An arginine on a loop, close to a phenylalanine and to a helix bearing histidine, tyrosine and lysine, marks this binding site. The target is a phage tail protein from Paenibacillaceae, possibly a single domain of it.

Target sequence: MGDDTLSIRHWLYKVTGIPTESLAIPKDFERPMWFAEEPIRLPEPCRPDAYREKVTLNIILLAKDAVQLKSVVRAVRQDLADRGWVLPLFNEERQQVGYLRECRPTFGKPDGLDQTMELKCMVYIPYTPIEYDPLLEFYSRYDPVLRKGGTIE

The starting design is a 91-residue minibinder: HRPLTLRERIERYRRRLEEAPPEELEQIRNEIDFFIWLARPEPEPGSPGARAAKAFYRDPELDALPPTSEAFRERMRELADALLRGLAADE

Computed backbone of the complex, before any changes:
Amino acid sequence: MGDDTLSIRHWLYKVTGIPTESLAIPKDFERPMWFAEEPIRLPEPCRPDAYREKVTLNIILLAKDAVQLKSVVRAVRQDLADRGWVLPLFNEERQQVGYLRECRPTFGKPDGLDQTMELKCMVYIPYTPIEYDPLLEFYSRYDPVLRKGGTIE
Amino acid sequence: HRPLTLRERIERYRRRLEEAPPEELEQIRNEIDFFIWLARPEPEPGSPGARAAKAFYRDPELDALPPTSEAFRERMRELADALLRGLAADE
């Protein structure tokens, strides 16, 4: 199972060098810092063989100054565009297990040096179809009753 | 069972890199980047391992290459080998 929050935290650090905190802003935090709230996840049907999860993550950049704030916003937009609005999705074992797709950042009006960003992404999750068991098919074709009554009797 | 060190993990990826089909190269890069980000213990700042890890993590040449290309694989090989040398030097 992919970890969308961890994957986004890694991306933000890779692009900006700025660490992310979650749950609560530390009492003695230092700027710069990202703060990410608990994501909202809404499952939706989309295909017969898969569904999608709409992930909304509200993130705040706590910038050290206005120059950094503008530079970071520009870098985040640029990097997502360069990636085609797709980010790698990792599991807890640090393996890429999929993608965050259609990643869309929306930046609000900054409040001083605090810049909000709403990140919306889609995760497409294939469900396991009912698989045809090759061993079960083999056993049904190999019928001991048919063998006993067929060719020798 | 003890967890693998960063160097041991990168060695596994280095071997995988040689045999991986082109469509897996980007995944290998992404996973190495992730392990560098969460390395514990972290390489000593300024060490050969730390410099090589930063060079891998922030390589603009990889960002400019098609991730399914053999040029991407070759650049990945160069960076991974440098990373392994740097991490070995830290030990």
């Amino acid at each position: 199972m992919g970890d969308d929050t961890l994957s986004i935290r890694h991306w933000l650090y890779k692009v900006t060098g700025i660490p992310t905190e979650s749950l609560a802003i530390p009492k003695d935090f230092e700027r710069p810092m990202w703060f990410a709230e608990e994501p909202i996840r809404l499952p939706e049907p989309c295909r017969p063989d898969a569904y999608r999860e709409k992930v909304t993550l509200n993130i705040i950049l706590l910038a050290k100054d206005a120059v950094q704030l503008k530079s970071v916003v520009r870098a985040v937009r640029q990097d997502l565009a360069d990636r085609g609005w797709v980010l790698p999705l990792f599991n807890e074992e640090r393996q890429q297990v999929g993608y965050l797709r259609e990643c869309r950042p929306t930046f609000g009006k900054p409040d001083g040096l605090d810049q909000t960003m709403e990140l919306k992404c889609m995760v497409y999750i294939p469900y396991t179809p009912i698989e045809y068991d090759p061993l079960l098919e083999f056993y049904s074709r190999y019928d001991p009753v048919l063998r006993k009554g067929g060719t020798i009797e | 069972h003890r967890p693998l060190t960063l160097r041991e993990r990168i060695e596994r990826y280095r071997r995988r890199l040689e045999e991986a089909p082109p469509e897996e190269l980007e995944q290998i890069r992404n996973e190495i980047d992730f392990f560098i980000w969460l390395a514990r213990p972290e390489p000593e700042p300024g060490s050969p391992g730390a410099r090589a890890a930063k060079a891998f993590y922030r390589d603009p040449e990889l960002d400019a290459l098609p991730p399914t290309s053999e040029a991407f694989r070759e650049r990945m090989r160069e960076l991974a080998d440098a990373l392994l040398r740097g991490l070995a030097a830290d030990e």

Every structure and binding outcome here is a prediction, with no measured affinity behind it. The binder meets the site mainly through its second helix. Each trial is compared with the baseline, meaning the best design so far.

Problem: What happens with W37->V and L38->W, neighbouring substitutions in binder helix 2?

Solution: Predicted affinity is lower. In the baseline, W37 lies against the target's L6, R9, H10 and Y13, while L38 touches target R94. The variant cannot be placed reliably on the target. Valine probably covers too little of the target helix, though the added bulk at position 38 may also matter.

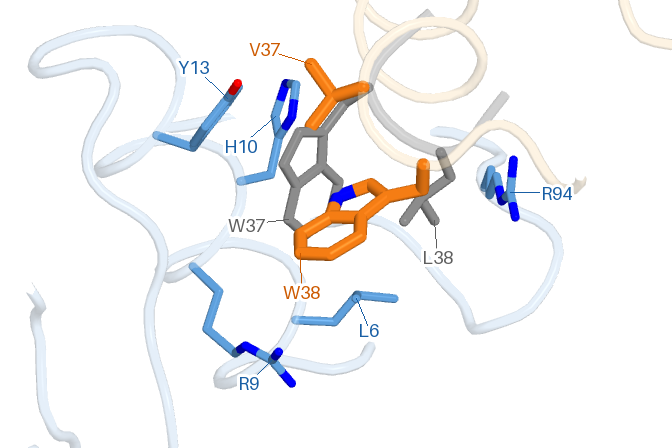
W37->V and L38->W, with old side chains gray, new ones orange, and target L6, R9, H10, Y13 and R94 blue. Dashes in these pictures mark polar contacts in a single prediction; the text follows the consensus of the predictions, so the two can differ.

Problem: How does the binder respond to F34->K in helix 2?

Solution: Computed binding goes down sharply. The original ring sits among the target's L6, H10, F90 and R94, and the lysine variant has no dependable bound arrangement. A charged amine is costly to take out of water, which probably makes it a poor fit between these side chains.

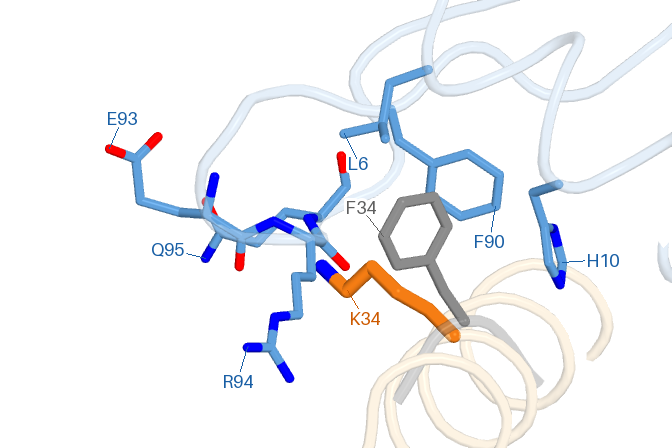
F34->K, overlaid on the baseline pose, with target L6, H10, F90 and R94.

Problem: What about F34->Y at the same binder position?

Solution: Predicted affinity is again much lower. Tyrosine adds only a hydroxyl to the ring beside target L6 and F90, yet the binding geometry becomes uncertain. Taken with the lysine result, this suggests a snug spot that accepts polar groups poorly.

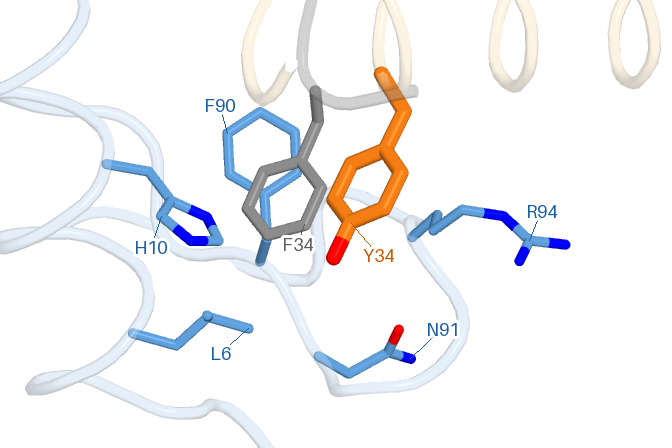
F34->Y among target L6, H10, F90, N91 and R94.

Problem: What follows when binder helix 2 takes both E31->Y and F35->W?

Solution: Computed binding goes far down. E31 normally rests against target Q95 and hydrogen-bonds to the backbone of Q96, while F35 leans on target R94. The new contacts cannot be established. Larger rings may crowd this target loop, and the carboxylate is lost, but the trial does not separate these effects.

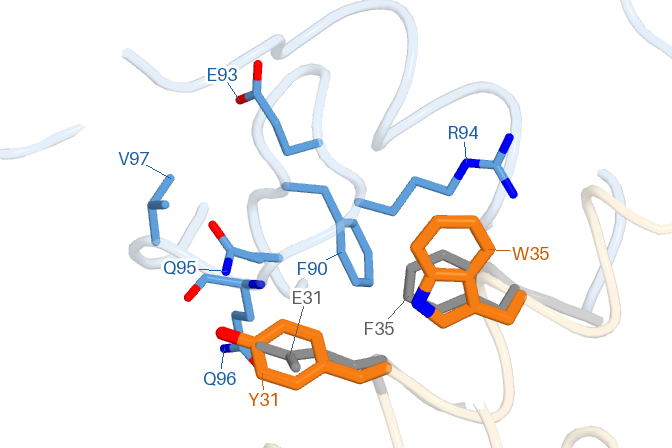
E31->Y and F35->W, overlaid on the baseline pose, near target R94, Q95 and Q96.

Problem: How does W37->F, in binder helix 2, compare with the baseline?

Solution: Its predicted affinity is lower. Tryptophan spans the target helix from L6 to Y13, whereas the phenylalanine variant has no trustworthy placement. Both replacements tried here are smaller than tryptophan, so the breadth of its fused rings may count for more than aromatic character alone.

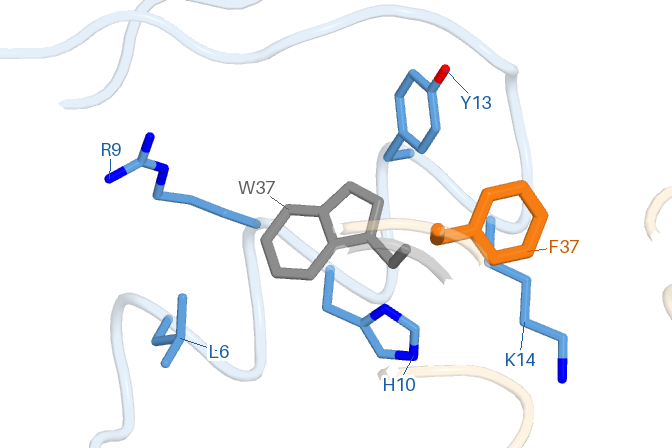
W37->F beside target L6, R9, H10, Y13 and K14.

Problem: What comes of pairing D33->L in binder helix 2 with Y57->G in helix 3?

Solution: Computed binding goes down. In the baseline, D33 forms a salt bridge with target K14, and Y57 touches target H10 and K14, hydrogen-bonding to the histidine. How the variant would sit is unclear. Leucine has no charge to offer, and glycine removes the ring and tends to loosen helices, so either could be responsible.

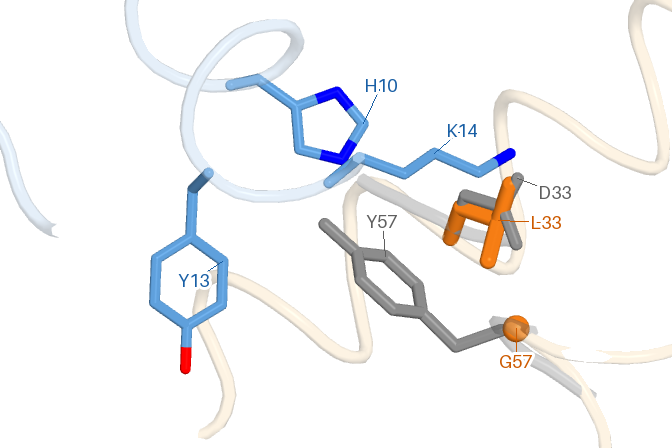
D33->L and Y57->G, overlaid on the baseline pose, with target H10, Y13 and K14.

Problem: And if D33->L is combined with F34->Y in binder helix 2?

Solution: Predicted affinity is far lower. The pair removes the charge facing target K14 and alters the ring beside target F90, leaving no convincing complex. F34->Y causes a large drop by itself, so little can be learned here about the leucine.

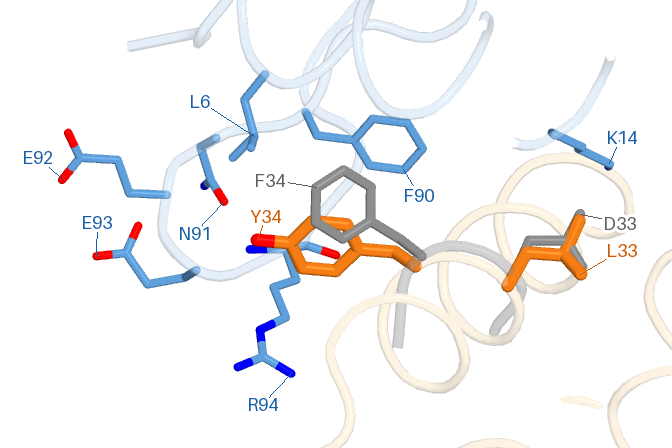
D33->L and F34->Y, overlaid on the baseline pose, near target L6, K14, F90 and R94.

Problem: What does R29->W do in binder helix 2?

Solution: Computed binding goes down steeply. R29 lies near target K14, another positive charge, so removing it might have been expected to relieve repulsion. Instead, the variant finds no reliable position, a result the contacts do not explain. The starting design remains the baseline.

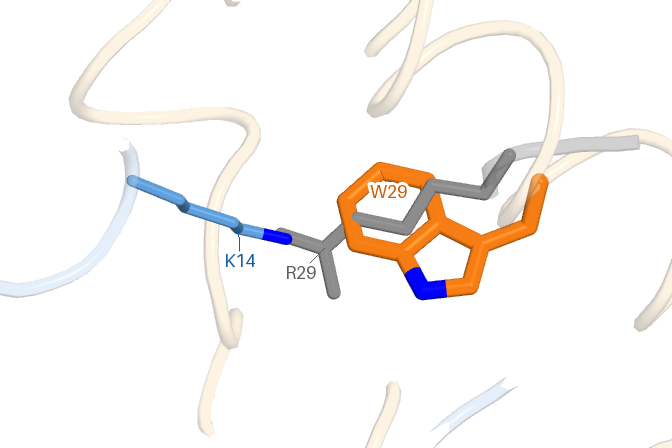
R29->W next to target K14.

Problem: What is the effect of R9->F and Y13->Q in the binder's own helix 1?

Solution: Predicted affinity is much higher, and both substitutions enter the baseline. Neither position contacts the target consistently, before or after, although binder Y57 gains a backbone hydrogen bond to target K14. The effect may be indirect, perhaps through how the binder's helices settle together. Neither substitution can be credited alone.

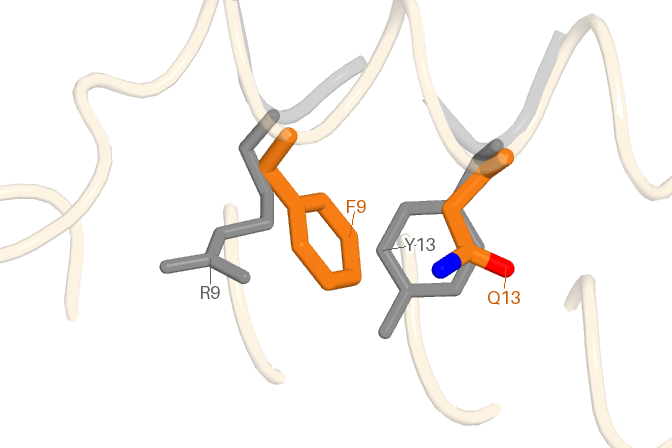
The binder's R9->F and Y13->Q, with no target residue near enough to draw.

Problem: How does the binder fare with F35->E in helix 2 and Y57->F in helix 3?

Solution: Computed binding goes down a long way. In the baseline, F35 meets target R94, and Y57 lies against target H10, Y13 and K14. No credible bound structure emerges for the variant. Phenylalanine lacks the hydroxyl that can hydrogen-bond to H10, a plausible cost, but the new charge at position 35 could contribute too.

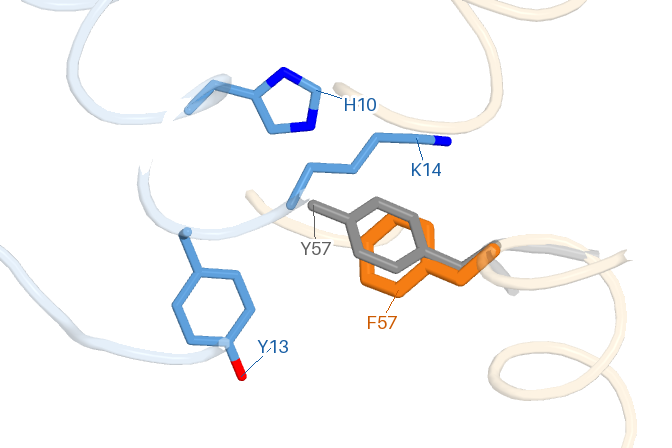
Y57->F, overlaid on the baseline pose, with target H10, Y13 and K14.

Problem: What happens when binder helix 2 trades an amide for an acid through N30->D?

Solution: Predicted affinity is much lower. N30 nestles against target P88 and F90 and hydrogen-bonds to Q96, while the aspartate's contacts are unresolved. The shapes are nearly identical, but the aspartate side chain cannot donate a hydrogen bond, and its charge probably suits those nonpolar neighbours poorly.

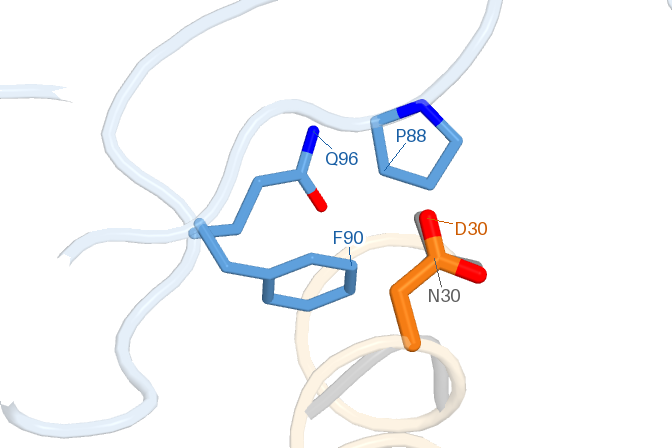
N30->D, overlaid on the baseline pose, beside target P88, F90 and Q96.

Problem: What results from the charge reversal K54->E in binder helix 3?

Solution: Computed binding goes up, so E54 is carried forward. Neither lysine nor glutamate keeps a lasting contact with the target. Elsewhere, binder R40 now rests on target Y13 and hydrogen-bonds to it. A more negative binder may also complement a site bearing R9, K14 and R94, though that is an inference.

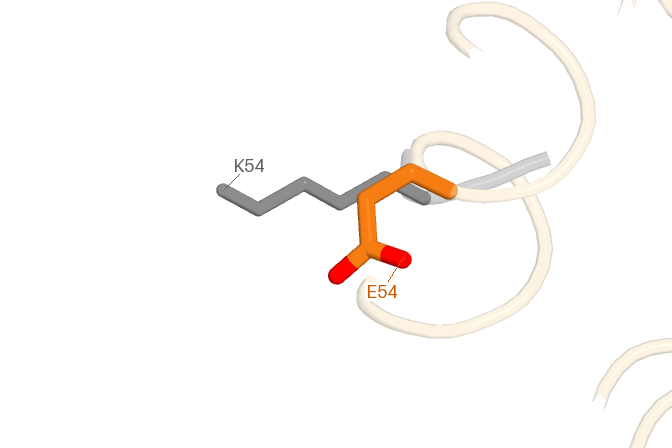
K54->E, with no target residue within drawing range.

Problem: Where does Q27->L, in binder helix 2, leave the design?

Solution: It leaves predicted affinity far lower. In this baseline, Q27 touches target Q96 and hydrogen-bonds to its backbone. Leucine's side chain cannot make that bond, which may be why the variant lacks a well-defined binding position.

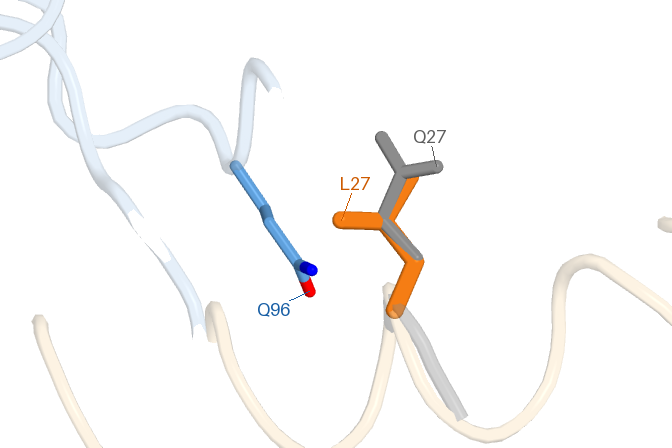
Q27->L, overlaid on the baseline pose, next to target Q96.

Problem: What does E31->T change in binder helix 2?

Solution: Computed binding goes down heavily. E31 lies along target Q95 and Q96 and hydrogen-bonds to the latter's backbone, while the threonine variant cannot be positioned with confidence. Threonine is shorter, uncharged and less comfortable in a helix. This result and the earlier pair containing E31->Y both fit a need for glutamate's particular reach and chemistry.

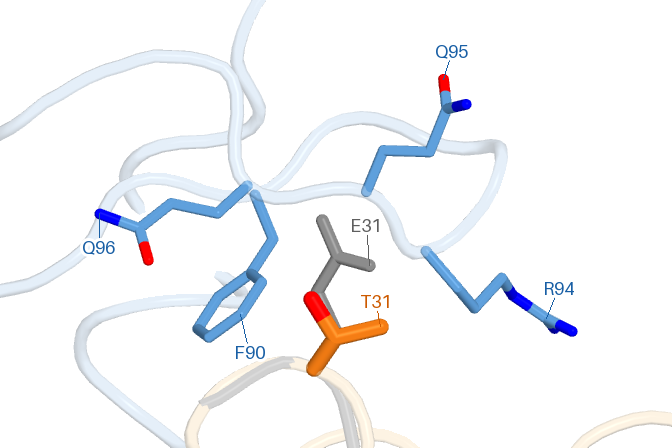
E31->T, overlaid on the baseline pose, with target F90, R94, Q95 and Q96.

Problem: How does D33->M, alone in binder helix 2, turn out?

Solution: Predicted affinity is much lower. Methionine still touches target K14, but the salt bridge is gone, as is binder Y57's backbone hydrogen bond to that lysine. Binder R58 also replaces R29 as a nearby positive charge. K14 appears to want a negative partner, consistent with both trials containing D33->L.

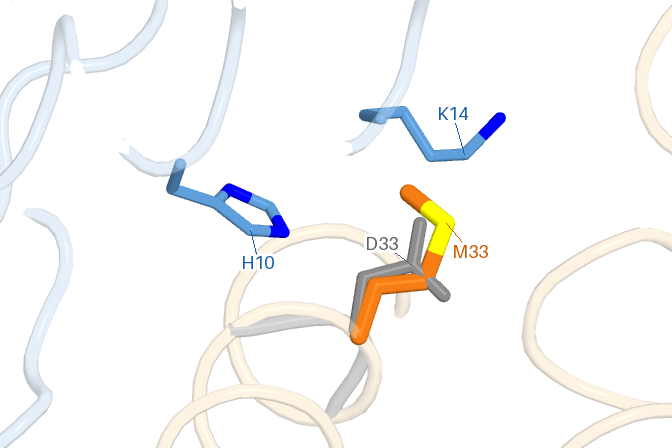
D33->M beside target H10 and K14.

Problem: What is the outcome of F35->A in binder helix 2?

Solution: Computed binding goes up, and A35 joins the baseline. Alanine keeps the contact that phenylalanine had with target R94. That arginine also gains a backbone hydrogen bond from binder L4 and a contact with binder F9. A small, neutral side chain may give these partners room to approach, as tryptophan or glutamate might not, although those two appear only in paired substitutions.

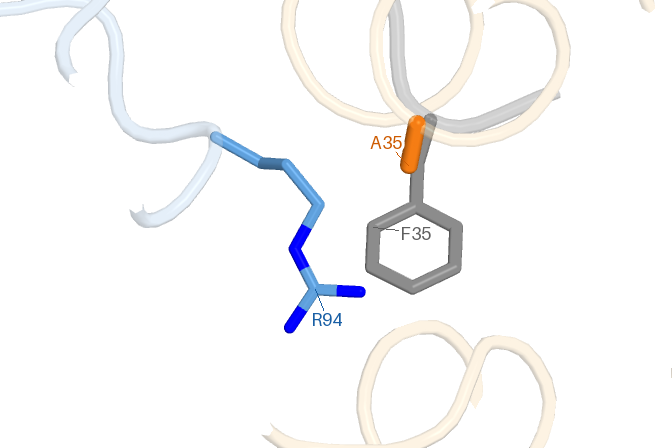
F35->A next to target R94.

The best design overall carries R9->F, Y13->Q, F35->A and K54->E. Its predicted affinity is far higher than that of the start, and its interface is modelled with confidence.

Final sequence: HRPLTLREFIERQRRRLEEAPPEELEQIRNEIDFAIWLARPEPEPGSPGARAAEAFYRDPELDALPPTSEAFRERMRELADALLRGLAADE

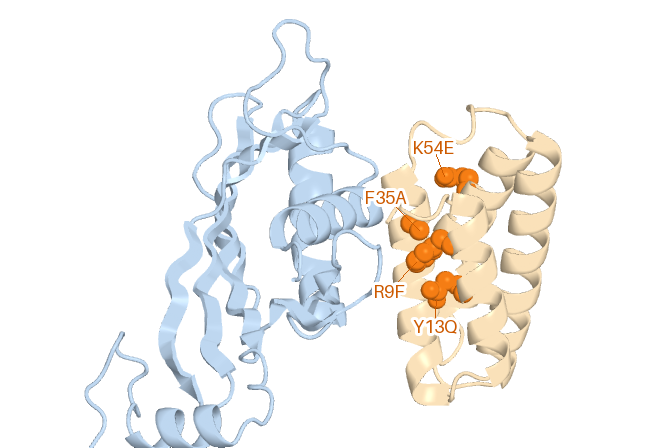
The whole final complex, with the target pale blue, the binder pale orange, and side chains that differ from the start as orange spheres.

Against this target, the predictions favor an aromatic centre with well-matched polar groups around it. The centre is binder F34, a plain nonpolar ring among target L6, H10, F90 and R94, together with the broad W37 across the target helix. Binder Q27, N30 and E31 supply hydrogen-bonding side chains near target Q96, with a neutral amide preferred at 30, and D33 gives target K14 a negative partner. Binder Y57 hydrogen-bonds to target H10 and looks worth keeping, though it is never changed alone.

Beside target R94, the predictions favor a small residue at binder position 35, with L4 and F9 also meeting the arginine. They reward binder F9 and Q13 as a pair, and glutamate at 54, away from direct contact. The binder changes they count against are lysine or tyrosine at 34, a smaller side chain at 37, loss of the acid at 31 or 33, aspartate at 30, leucine at 27 and tryptophan at 29.